The binder covered a largely acidic surface of an ArsR family transcriptional regulator from Haloarculaceae, formed by the first helix, the loop and helix after it, and a stretch near the C-terminus.

Target sequence: MSVEPRTNDEVLTALAECEGTAVSTARVSAALDAPKPYVTVHLQQLALKGLVGFNTHKGTRRWRLTEAAESPESEH

Starting antibody Fv: VH: QVQLVQSGSELKKPGASVKVSCKASEYTKRYTPLNWVKQAPGQGFEWMGWIIRYNGKPTYAQGFTGRFVFSLDTSVSTAYLQISSLKAEDTATYYCANGDGGRLDYWGQGTTVTVSS VL: DVVMTQTPPSLPVNPGEPASISCRSSQSLLDSEGEIILHWYLQKPGQSPQLLIYKVSNRFSGVPDRFSGSGSGTDFTLKISWVEAEDVGVYFCSQSLQKPHTFGGGTKLEIK

All structures and binding effects were computed, not measured. Numbering runs sequentially along each chain rather than by an antibody scheme. Binder residues are marked VH or VL, and unmarked residues are the target's.

At the start, CDR-H1 lay against D9 and E70, CDR-H3 met the loop around E19, and CDR-L1 faced S24 and R27. Each round edited the best design so far, called the parent sequence.

In round 1, VH W50H gave a predicted interface likely worse than that of the parent sequence. Both rings packed against E17 from this CDR-H2 position, so the larger tryptophan may simply have covered the glutamate better.

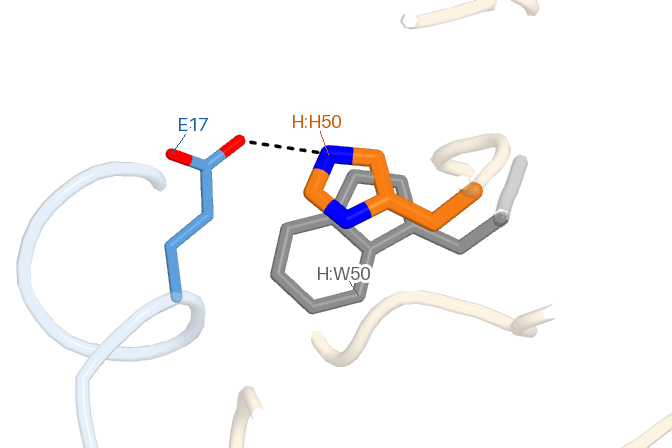
VH W50H beside E17, with the old side chain in gray, the new one in orange and target residues in blue. Dashes in these pictures mark polar contacts in a single prediction; the text goes by what most predictions agree on, which may be fewer bonds.

Round 2 assessed VL E35W, and the modelled binder performed like the parent sequence, which was retained. This CDR-L1 residue traded a salt bridge with R27 for packing against H57, and VL E33 lost its salt bridge with K36. The new packing may have offset the lost charge pairs.

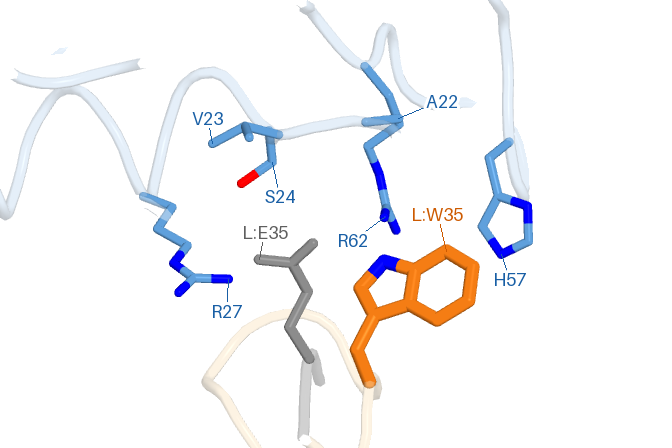
VL E35W with S24, R27 and H57.

The edit in round 3 was VH Y27D + VH I52V + VL E33D, predicted to be neutral for binding and not kept. VH D27 still lay against P72, while VH V52 met T13 instead of E17. The shorter VL D33 kept the hydrogen bond to S24 and added one to its backbone. Contacts seem to have been redistributed with little net change.

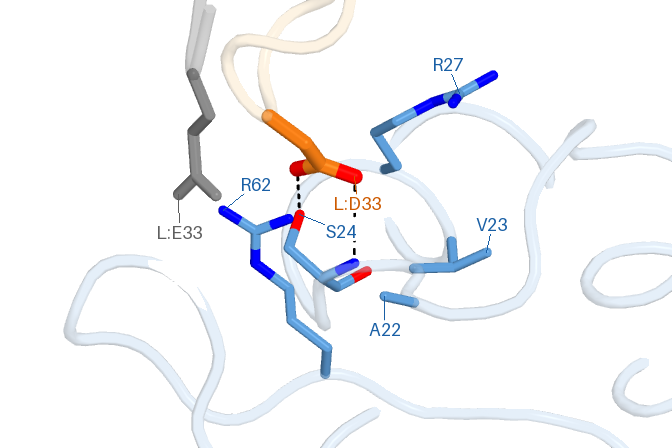
VL E33D near S24 and R27, with the old binder laid onto the new pose.

For VH W50K in round 4, the computed interface was likely worse than that of the parent sequence. Despite its opposite charge, lysine hardly reached E17, and CDR-H3 lost hydrogen bonds to E19 and G20. A broad ring apparently suited this spot better than a flexible cation.

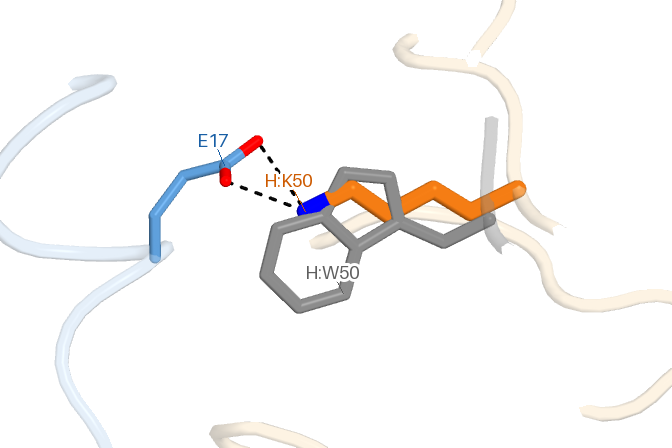
VH W50K beside E17.

Round 5 assessed VL D31Y + VL K55H + VL S96A, and the binder was predicted to outperform the parent sequence. VL Y31 packed against A26 and R27, where aspartate had only grazed R27. In CDR-L2, VL K55 had bonded to the A22 backbone but held a positive charge near R27; histidine hydrogen-bonded to E19 instead, while VL A96 gave up the serine's bond to E19. Added packing and reduced repulsion are plausible causes, though no edit was tested alone. All three were carried forward.

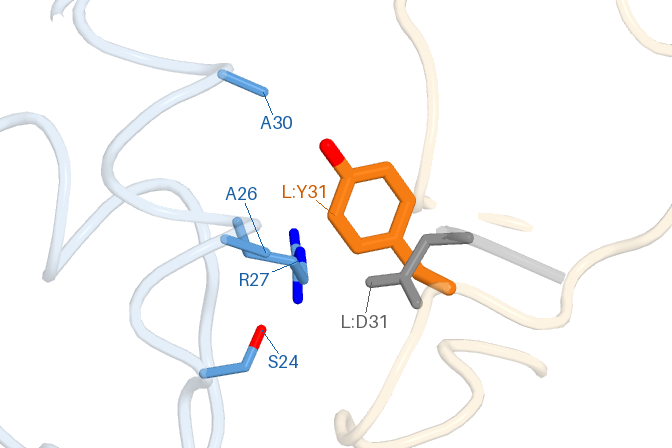
VL D31Y with S24, A26, R27 and A30.

Round 6 brought VH Y54Q + VH R103N + VL G34E, predicted to destabilize binding. VH Q54 added a hydrogen bond to D9 and VL E34 settled against S24. However, VH N103 lost the backbone hydrogen bond to E19, and VH R30 lost its salt bridge with D9. These losses probably outweighed the gains.

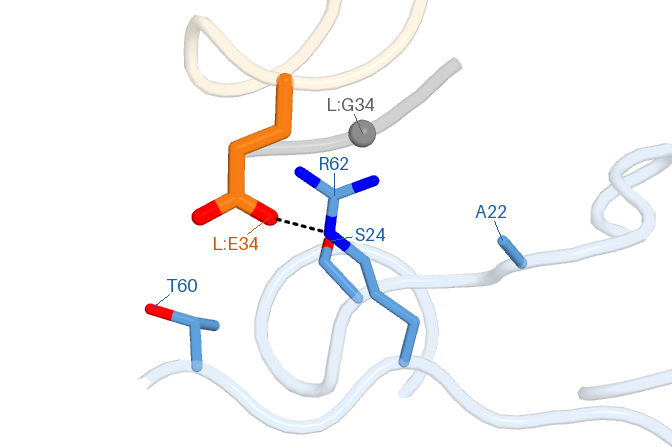
VL G34E with A22, S24, T60 and R62.

With VH R30W + VH I52L + VL Y31W in round 7, the predicted interface was far worse than that of the parent sequence. No reliable pose emerged, so the new contacts could not be read. VH R30 had linked D9 to E70 and H76, and tryptophan cannot replace its salt bridge, but the other edits may also have contributed.

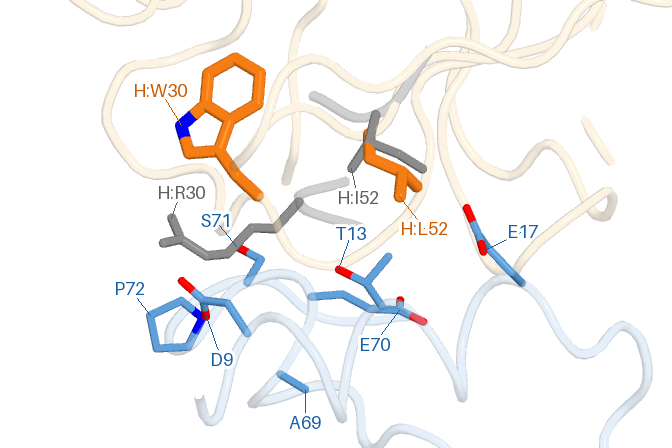
VH R30W + VH I52L with D9, T13, E17 and E70.

Round 8 assessed VH R30N + VH Y31G + VL Y31R, and the modelled binder fell far below the parent sequence. VH Y31 had nestled among D9, L12, T13, A69, E70 and H76, a space glycine cannot fill. VH N30 lacked the D9 salt bridge, the pose shifted, and CDR-H1 lost its bonds to E70. VL R31 bonded to the target's loop backbone but sat near the like charges of R27 and R62. The stripped CDR-H1 was a likely contributor.

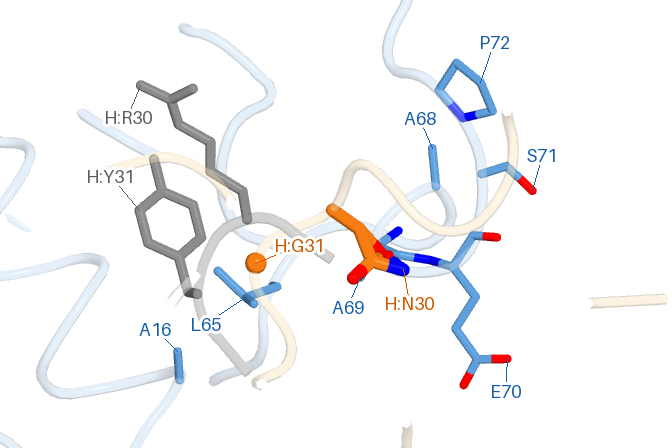
VH R30N + VH Y31G with A16, L65, A69 and E70.

The edit in round 9 was VH R53N, predicted to stabilize binding. The CDR-H2 arginine had rested against P72, whereas asparagine made no lasting target contact. Elsewhere, VL S32 gained a hydrogen bond to S24, and VL E35 engaged G20 and the T21 backbone. The local contacts do not explain the gain, which may have been indirect. The edit was carried forward.

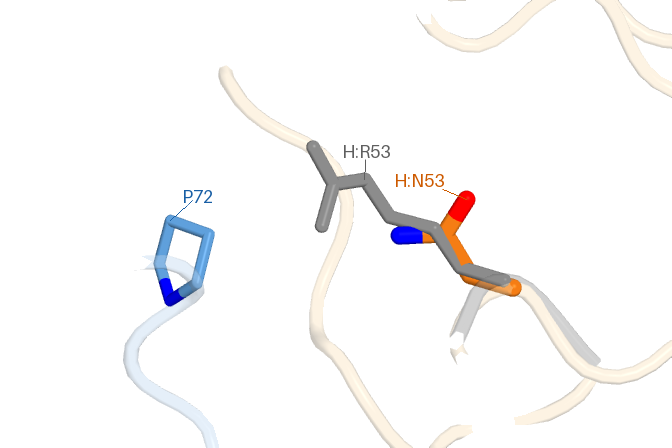
VH R53N beside P72.

In round 10, VH P33Y + VH R103S + VL H39R gave a computed interface far worse than that of the parent sequence. The binder could not be placed with confidence. VH R103 and VL H39 had both hydrogen-bonded to E19, and VH P33 had only brushed A16. Disturbance around E19 or crowding by the larger residues could have been responsible.

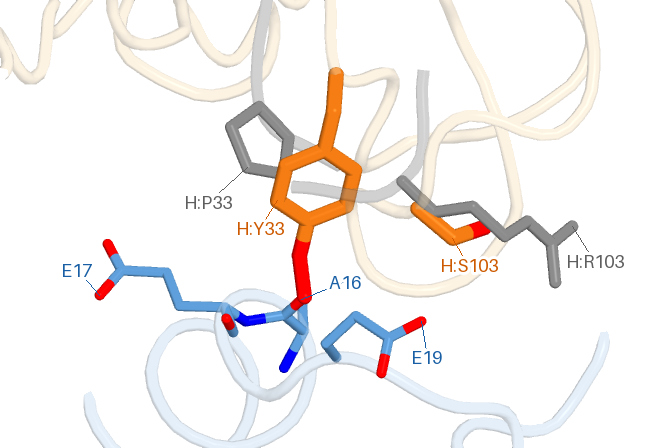
VH P33Y + VH R103S with A16, E17 and E19.

Round 11 assessed VH W50M + VH Y54D + VH G102Q, and the binder was predicted to underperform the parent sequence by a wide margin. Methionine still touched E17, but VH D54 lost contact with D9, perhaps through charge repulsion. VH Q102 lost the glycine's backbone bond to E19, suggesting little room for a side chain there. CDR-H1 also lost part of its hold on E70.

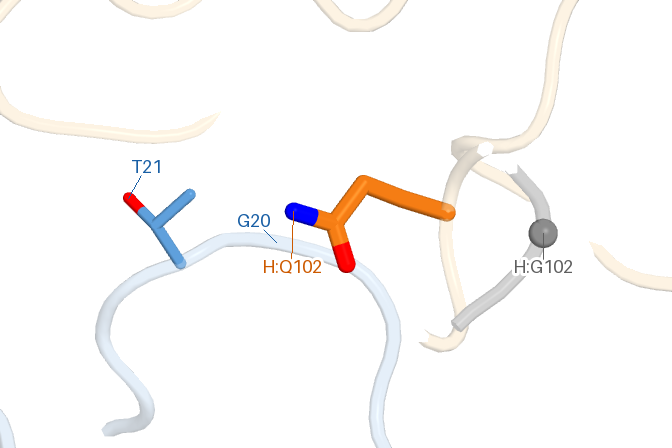
VH G102Q near G20 and T21, with the old binder laid onto the new pose.

Round 12 brought VH Y27E, destabilizing for binding in the prediction. Tyrosine had packed against P72, while glutamate found no steady partner, and several VL contacts disappeared. Aromatic rings pair well with proline, but the contact may have mattered more than the ring: aspartate had preserved it in the neutral combination of round 3.

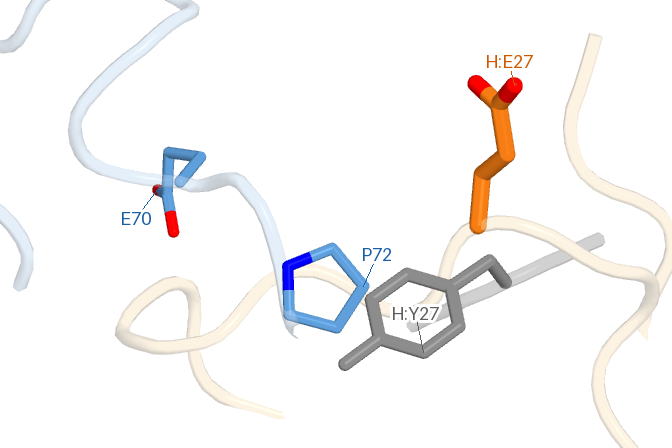
VH Y27E with E70 and P72.

For VH T32S + VH Y54F + VH D100R in round 13, the predicted interface was far worse than that of the parent sequence. The two conservative edits kept their contacts with E70 and D9, respectively. VH R100 lost the aspartate's packing against E19 and its bond to the G20 backbone. That made it the likeliest cause, although it was not isolated.

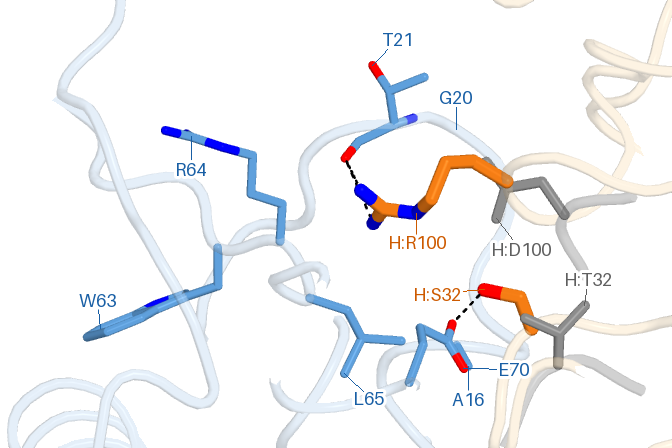
VH T32S + VH D100R with G20, T21, R64 and E70.

Round 14 assessed VH D100P + VH G102R + VL I37M, and the modelled binder greatly underperformed the parent sequence. Proline lost the G20 bond, VH R102 bonded to the E17 backbone instead of E19, and methionine barely reached E19, where isoleucine had packed. The pose shifted, consistent with a loosened grip on this loop.

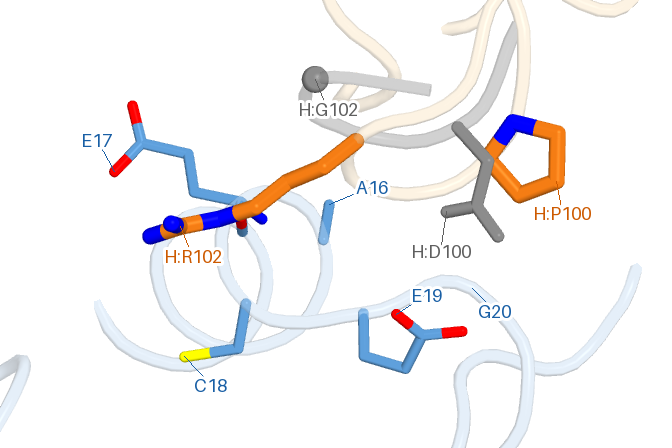
VH D100P + VH G102R with E17, E19 and G20.

The edit in round 15 was VH R30K + VH Y31G + VH D100K, predicted to be strongly destabilizing. VH K30 kept a backbone bond to E70 but, despite its charge, not the D9 salt bridge. Glycine again removed the tyrosine's packing, VH K100 lost the G20 bond, and VH T32 let go of E70. Any of these losses could have contributed.

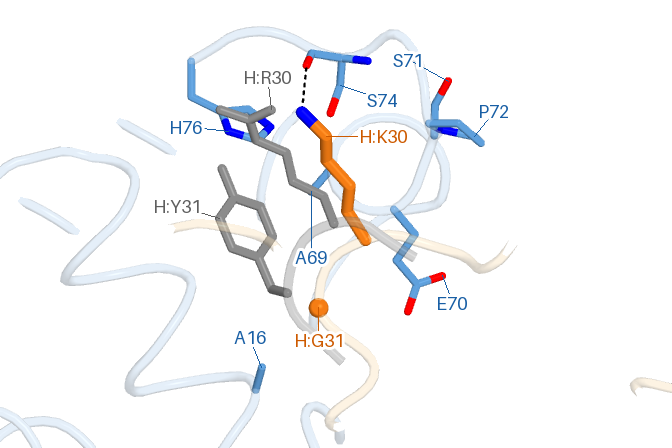
VH R30K + VH Y31G with A16, E70, P72 and S74.

The best design came from round 9 and carried VH R53N + VL D31Y + VL K55H + VL S96A. It was predicted to bind far better than the start, with a confidently modelled interface.

Final sequence: VH: QVQLVQSGSELKKPGASVKVSCKASEYTKRYTPLNWVKQAPGQGFEWMGWIINYNGKPTYAQGFTGRFVFSLDTSVSTAYLQISSLKAEDTATYYCANGDGGRLDYWGQGTTVTVSS VL: DVVMTQTPPSLPVNPGEPASISCRSSQSLLYSEGEIILHWYLQKPGQSPQLLIYHVSNRFSGVPDRFSGSGSGTDFTLKISWVEAEDVGVYFCSQALQKPHTFGGGTKLEIK

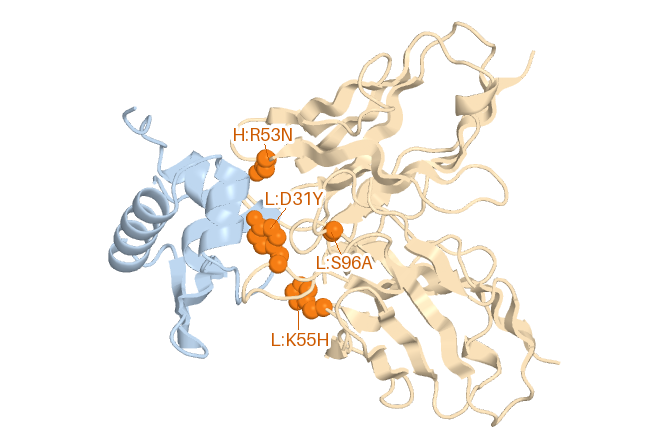
The final complex, with the target in pale blue, the binder in pale orange and side chains that differ from the start as orange spheres.

The predictions favored a CDR-H1 spanning D9 and E70, with arginine at VH 30 for the salt bridge, tyrosine at VH 31 for broad packing and a hydroxyl at VH 32. They also favored tryptophan at VH 50 against E17, a VH 27 side chain touching P72, and asparagine over arginine at VH 53. Around E19 and G20, they preferred hydrogen bonds from VH D100, the backbones of VH G102 and VH R103, and histidines at VL 39 and VL 55, with VL Y31 covering A26 and R27 nearby.

They disfavored lysine or histidine at VH 50, glutamate at VH 27 and, in combined edits, glycine at VH 31 or new positive charges at VH 100 and VH 102. Acidic as this surface was, close packing and well-placed hydrogen bonds appeared to serve it better than added positive charge.